# Mutating a nanobody against a Bdellovibrionota PPC domain

The starting design was a nanobody (VHH) modelled against a PPC domain-containing protein from Bdellovibrionota, which it met with all three CDR loops and part of its framework.

Target sequence: MMQVQKGEKGWSVRLDIDEPLFGSLEKIAFENNWKSGFIWGLGALKNCELGFYHLHQKTYDRKMFKDEAELLALTGNLAMLEGKPFFHLHAVLGGSDFKCFGGHLFMADVAVTCELFFSEQNIPASRVDNPIIGLKHLDFCGIK

Starting nanobody: EVQLVESGGGLVQAGGSLRLSCVASGITDSILRMAWYRQPPGNERDWVATIEGSSKIYADSVKGRFTVSRDNAKNTLYLQMNSLEPEDTATYYCWDQQDYIWGQGTLVTVSS

Co-folded model of the target and the binder:
């Protein structure tokens, strides 16, 4: 069972084996009223879906990596998308051959443990359409 | 274009059950992360449950009473709601995390 602890400078989170990464973070954000911030961590993941965005096609290449891998770095942010918490995460992973790979992270399960730190930002942030790039980018002007 | 349509809402007495459906069109085999939210009258949308791959996670208020599932052949997300309470009264929405799309919602009213 996951553990969440607020400290003086942010939040510490431990996710446990077989827990879904995004579903767990969304549950934590809802329960603790997280609205915006920065997230960072490490651990081990499996069933990772990674993406690479092709700007001229405005589409992702997506690839599923089922095997467990070291989570060498997870970085991302939280902002509001149509009134719900939305995590934008990228990951660097290490395989059993010690080679690194990574990308935009769409999905993952915890393979062993996942240790995360969340720093709340006291500025409103949301995700809004940017038709030039075909993605929803961060916006700081209008949390309504 | 992806569209989500919820159905299965209605009036039910406390202690009863309902099964909600969310049918996705314009997409086939790739419903990897979807969620149910609900909006009680006069309140903001609250998270209910998420399905992520084969993993399921629930808000504490519904854990043990609600079950999320999906049928990939039909591109359909389900929410089985048992032991319903008046506090479960809300408009229920499905959310496609991959395409950033809400459904239009289905109203559930639980009477005492």
């Amino acid at each position: 069972m996951m553990q969440v602890q607020k400290g003086e400078k942010g939040w510490s989170v431990r996710l446990d084996i077989d827990e879904p990464l995004f579903g767990s973070l969304e549950k934590i954000a809802f329960e603790n009223n997280w609205k915006s911030g920065f997230i960072w961590g490490l651990g081990a993941l499996k069933n990772c879906e990674l993406g690479f965005y092709h700007l001229h096609q405005k589409t992702y290449d997506r690839k599923m990596f089922k095997d467990e891998a070291e989570l060498l770095a997870l970085t991302g942010n939280l902002a509001m998308l149509e009134g719900k918490p939305f995590f934008h995460l990228h990951a660097v992973l290490g395989g059993s051959d010690f080679k690194c790979f990574g990308g935009h992270l769409f999905m993952a399960d915890v393979a062993v443990t996942c240790e995360l730190f969340f720093s709340e930002q006291n500025i409103p942030a949301s995700r809004v359409d940017n038709p030039i790039i075909g993605l929803k980018h961060l916006d700081f002007c209008g949390i309504k | 274009e992806v569209q989500l349509v919820e159905s299965g809402g209605g009036l039910v007495q406390a202690g009863g059950s309902l099964r909600l459906s969310c049918v996705a069109s314009g997409i086939t085999d790739s419903i990897l992360r979807m969620a149910w939210y609900r909006q009680p009258p006069g309140n903001e949308r609250d998270w209910v449950a998420t399905i992520e791959g084969s993993s399921k996670i629930y808000a504490d208020s519904v854990k043990g009473r609600f079950t999320v599932s999906r049928d990939n052949a039909k591109n359909t997300l389900y929410l089985q709601m048992n032991s319903l309470e008046p506090e479960d009264t809300a408009t229920y929405y499905c959310w496609d995390q991959q395409d950033y799309i809400w459904g239009q919602g289905t109203l559930v009213t639980v009477s005492s």

Residues are numbered sequentially along each chain, not by an antibody scheme. In CDR2, E52 hydrogen-bonded to the target backbone at F22, G23 and A108, while S55 and I57 rested against target P20. In CDR1, L32 and R33 touched target M107, and R33 formed a salt bridge with target E26. Framework W47 lay against the target helix at K27 and F30, and CDR3 residues W95 and Y100 reached target L81.

All structures and binding effects described here were predicted by a model, and none is an experimental finding.

## Y100->W

Binder Y100 touched target L81, F86 and K136. Mutating it to tryptophan left predicted affinity about the same. The larger ring met the same residues, apparently to no advantage, and the starting design remained the current lead.

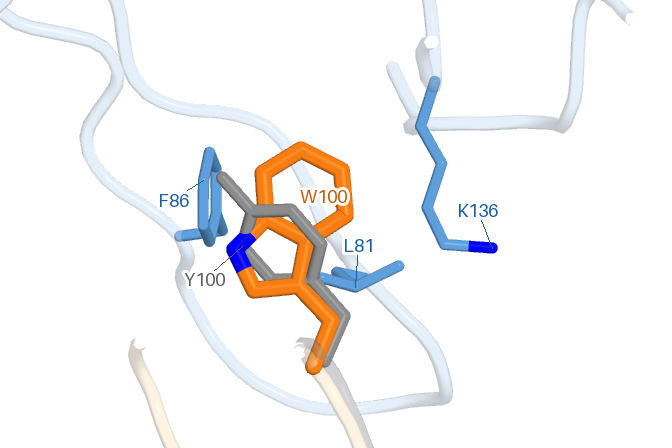
Y100->W beside target L81, F86 and K136, with the old side chain gray, the new one orange and target residues blue. Each close-up shows one of several predicted models, with close polar atoms joined by dashes; the text follows the consensus of the predictions, so the two can differ.

## Q97->N

Q97, in CDR3, only grazed target E26 and K84. With asparagine, one methylene shorter, predicted affinity increased, and this variant became the current lead. N97 made only a faint contact with target E26, so the contacts did not explain the gain.

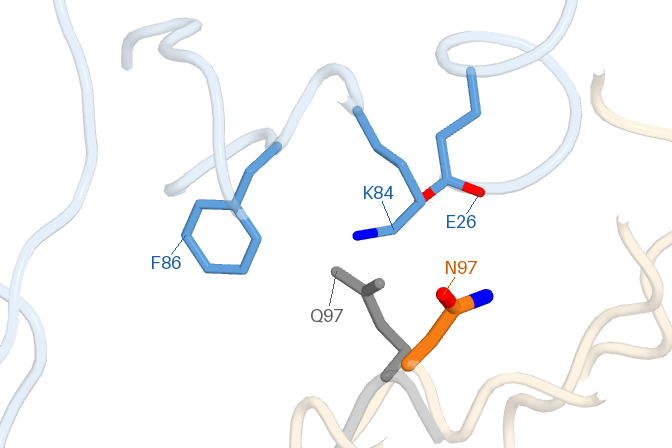
Q97->N with target E26, K84 and F86.

## Y100->Q

Binder Y100, still against target L81, F86 and K136, was next changed to glutamine. Predicted affinity increased, and the mutation was carried forward with N97. Q100 kept the same partners, leaving the cause unclear, though an aromatic ring seemed unnecessary here.

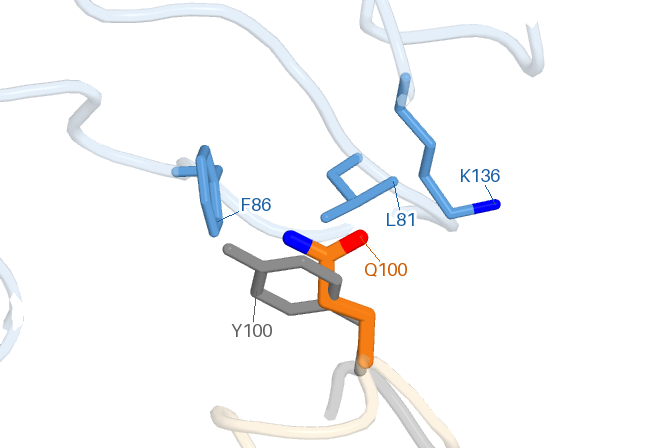
Y100->Q with target L81, F86 and K136.

## N97->R

In the current lead, N97 brushed target E26, K84 and F86. Arginine in its place caused a large decrease in predicted affinity. Yet R97 touched target F22, formed a salt bridge with E26 and hydrogen-bonded to the F106 backbone. Meanwhile, binder R33 left target F22 for M107 and a salt bridge with E49, coming close to the positive R62. The two binder arginines may have competed for one site, at a cost that outweighed the new bonds.

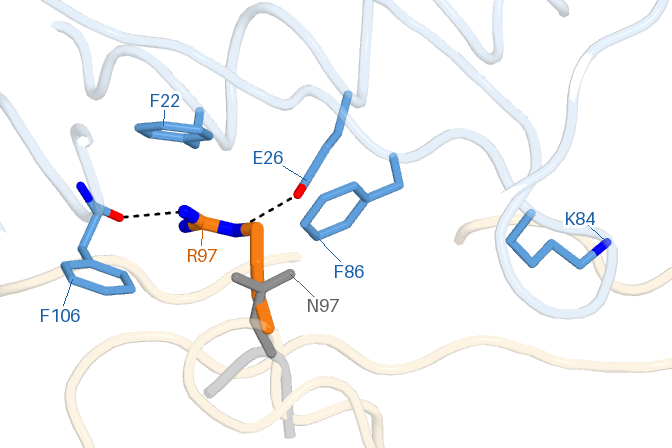
N97->R with target F22, E26, K84, F86 and F106.

## T50->S

T50, in CDR2, sat against target G23. When it became serine, predicted affinity decreased. S50 lost that contact and only skimmed target E26, and binder L32 left target E49. Glycine leaves a hollow on a helix surface, which threonine's methyl group probably helped fill.

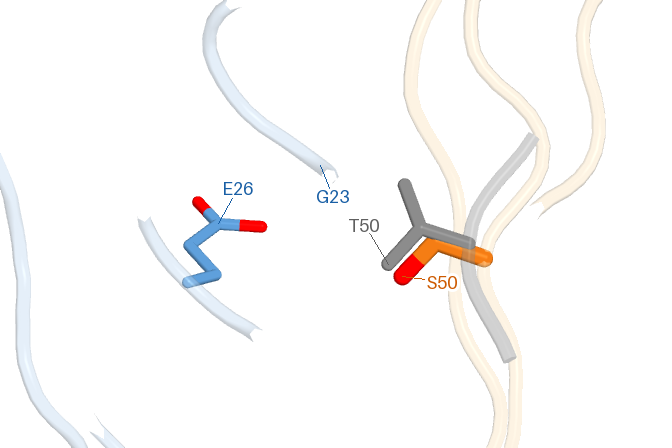
T50->S with target G23 and E26.

## R33->V

In the current lead, binder R33 leaned on target F22 but no longer made its original salt bridge. Replacing it with valine gave a large increase in predicted affinity, and V33 joined N97 and Q100 in the current lead.

V33 nestled against target M107. Binder D29 and L32 gained contact with target R62, as did S30 through a backbone hydrogen bond, while binder Q98 and Q100 lost touch with target R62 and K136, respectively. Removing a long, unpaired positive side chain plausibly let CDR1 settle beside the target's arginine, with valine supplying a compact nonpolar partner for the methionine.

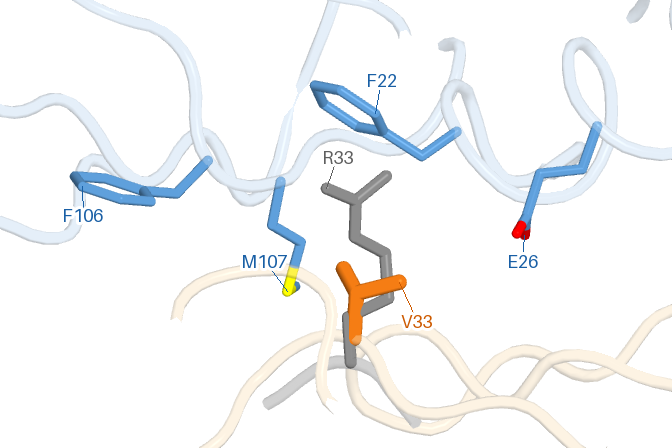
R33->V with target F22, E26, F106 and M107.

## G53->I

G53, in CDR2, lay just within reach of target M107. Predicted affinity decreased sharply with isoleucine. I53 pressed against that methionine, but binder E52 lost its hydrogen bond to the target L21 backbone and approached the like-charged D109. Binder S30 and L32 also left target R62. The branched side chain likely displaced both loops, and new polar contacts from CDR3 did not compensate.

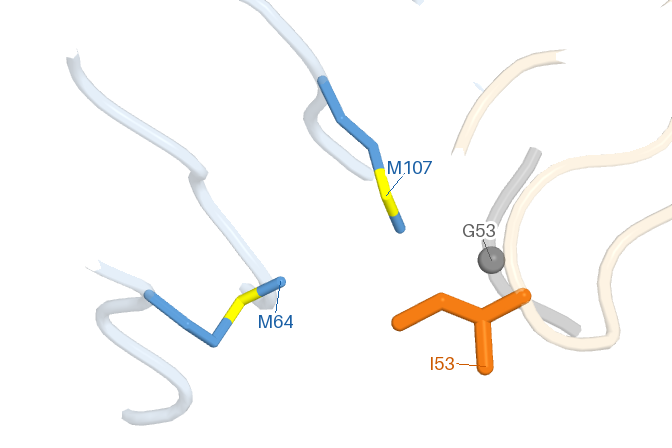
G53->I with target M64 and M107.

## S30->T

Binder S30 hydrogen-bonded through its backbone to target R62. The threonine variant showed little change in predicted affinity and was not kept. T30 only grazed that arginine, and the contacts from binder L32 to target R62 and binder E52 to target L21 disappeared. These particular interactions therefore seemed dispensable.

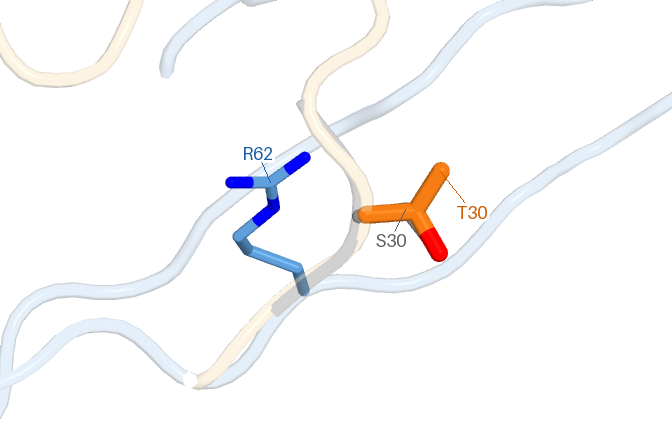
S30->T with target R62.

## L32->F

Binder L32 touched target E49, R62 and M107. With phenylalanine, predicted affinity held steady, so leucine stayed. The ring exchanged target R62 for M64, while binder Q98 hydrogen-bonded to target E49 and binder D99 paired with target R62. These gains may have balanced contacts lost by binder S30 and W95.

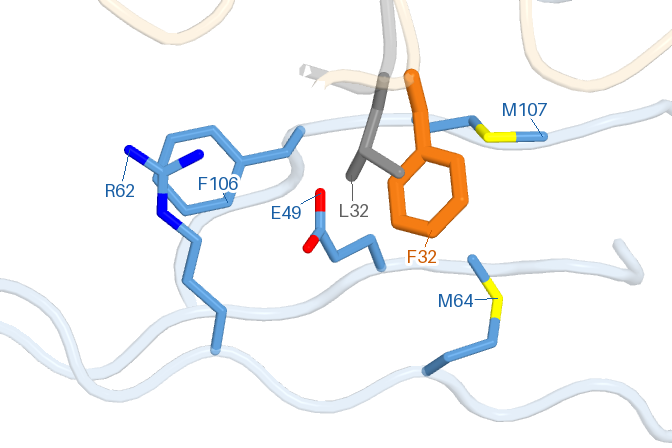
L32->F with target E49, R62, M64, F106 and M107.

## Q98->S

Q98, in CDR3, rested on target F106. Shortening it to serine made no real difference to predicted affinity, and the current lead stood. S98 still reached that ring, suggesting that length mattered little. Target R62 traded its contacts with binder S30 and L32 for salt bridges with D29 and D99.

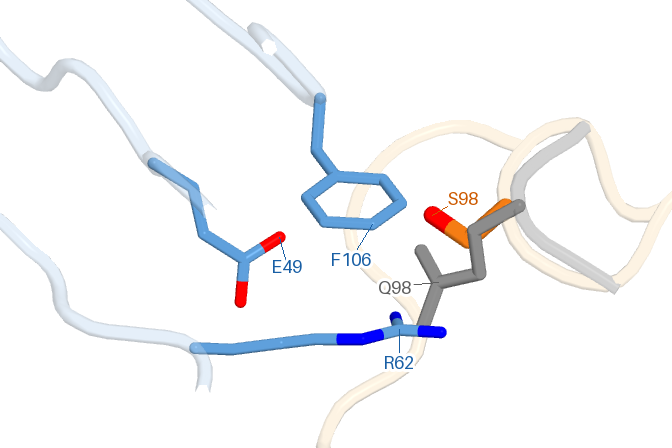
Q98->S with target E49, R62 and F106.

## L32->Y

Binder L32, among target E49, R62 and M107, was then mutated to tyrosine. Predicted affinity was essentially unchanged, and the variant was set aside. Like phenylalanine, Y32 touched target E49, M64 and M107. The site appeared to have room for a ring, with or without a hydroxyl, but no preference for one.

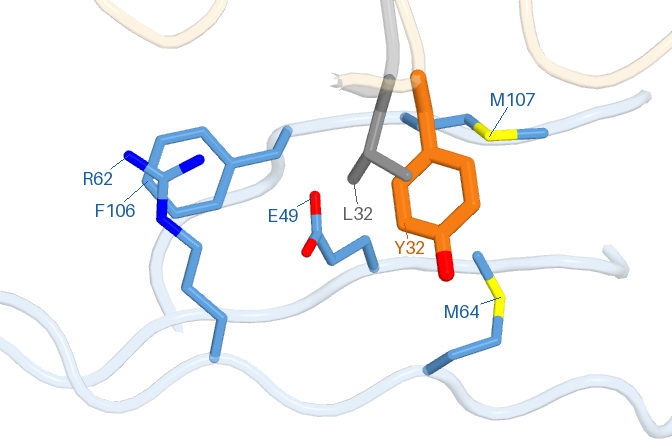
L32->Y with target E49, R62, M64, F106 and M107.

## G53->M

Methionine replaced binder G53, which had lightly touched target M107. Predicted affinity decreased. M53 reached target N47 and M107, while binder L32, E52 and W95 lost contacts with target R62, L21 and E82, respectively. Bulk here probably disturbed the fit, with flexible methionine easier to accommodate than isoleucine, which branches next to the backbone.

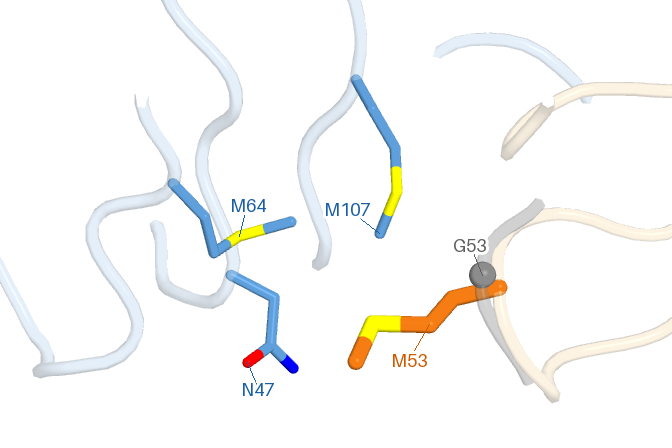
G53->M with target N47, M64 and M107.

## E52->M

Binder E52 lay among target P20, F22 and M107 and hydrogen-bonded to the backbone of L21, F22, G23 and A108. Mutation to methionine brought a large decrease in predicted affinity. The variant could not be placed reliably on the target, so its contacts were unknown. Backbone NH groups at the start of a helix suit a carboxylate, and a nonpolar side chain presumably could not replace that anchor.

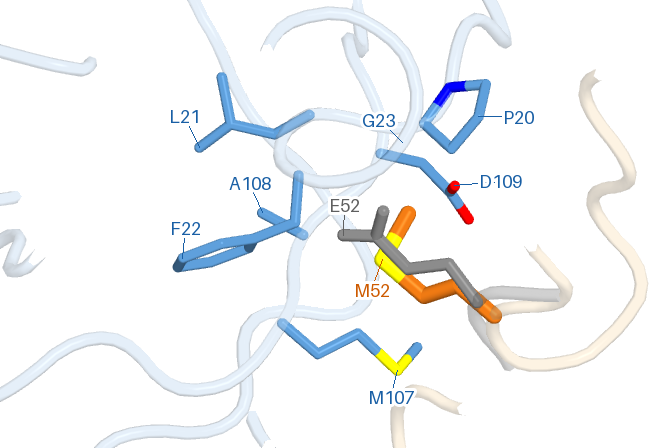
E52->M laid onto the earlier design's pose, with target P20, L21, F22, G23, M107, A108 and D109.

## S55->T

S55, in CDR2, touched target P20 and hydrogen-bonded to D109. Threonine left predicted affinity about where it was and was not adopted. T55 preserved both interactions, probably because it retained a hydroxyl.

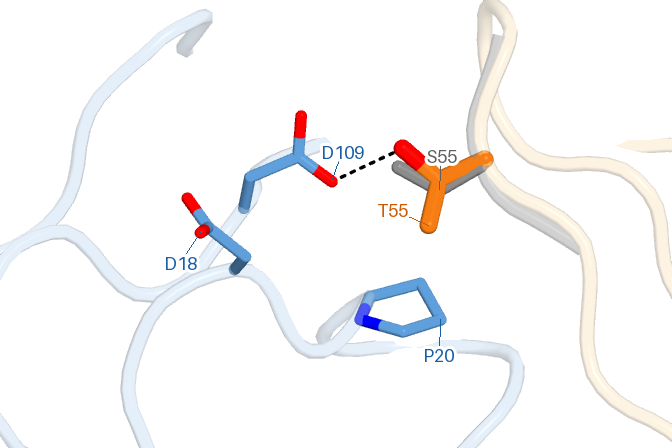
S55->T with target D18, P20 and D109.

## N97->V

Binder N97 now rested against target F86. Changing it to valine decreased predicted affinity. V97 scarcely reached that ring, and binder D29, S30 and L32 all left target R62, although binder W47, D99 and Q100 gained contacts. Since glutamine and arginine also trailed asparagine, the position may have suited a short polar side chain.

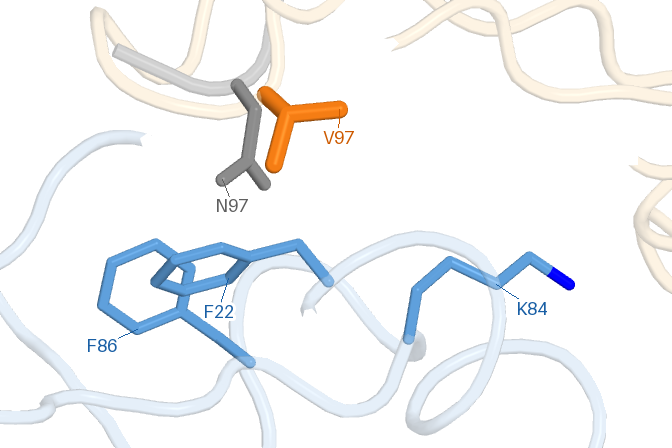
N97->V with target F22, K84 and F86.

## R33->V + Q97->N + Y100->Q

The best design overall combined these three mutations. Its predicted affinity showed a large increase over the start, and its interface was modelled with confidence.

Final nanobody: EVQLVESGGGLVQAGGSLRLSCVASGITDSILVMAWYRQPPGNERDWVATIEGSSKIYADSVKGRFTVSRDNAKNTLYLQMNSLEPEDTATYYCWDNQDQIWGQGTLVTVSS

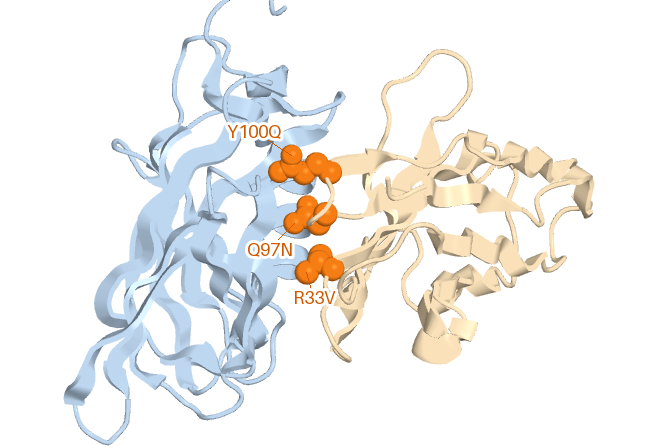
The final complex, with the target pale blue, the binder pale orange and the side chains of R33->V + Q97->N + Y100->Q as orange spheres.

## What this target wants from a binder

The predictions favored a CDR2 anchored by glutamate at 52, facing the target backbone around F22 and G23. Around it, they favored glycine at 53 and threonine at 50, and accepted either serine or threonine at 55. In CDR1, compact, nonpolar valine at 33 did far better than arginine beside target M107. In CDR3, they preferred neutral amides near target F86: asparagine at 97 and glutamine at 100.

Binder positions 30, 32 and 98 tolerated the replacements tried without benefit. Binder Y37, W47, I57, W95 and W102 also lined the interface, but were never mutated, so their importance remained untested.

The predictions argued against removing the carboxylate at binder position 52, adding bulk at 53, trimming 50 to serine, keeping arginine at 33, or placing arginine or valine at 97. New contacts alone were a poor guide, since several variants gained them while their neighbors lost others and predicted affinity decreased.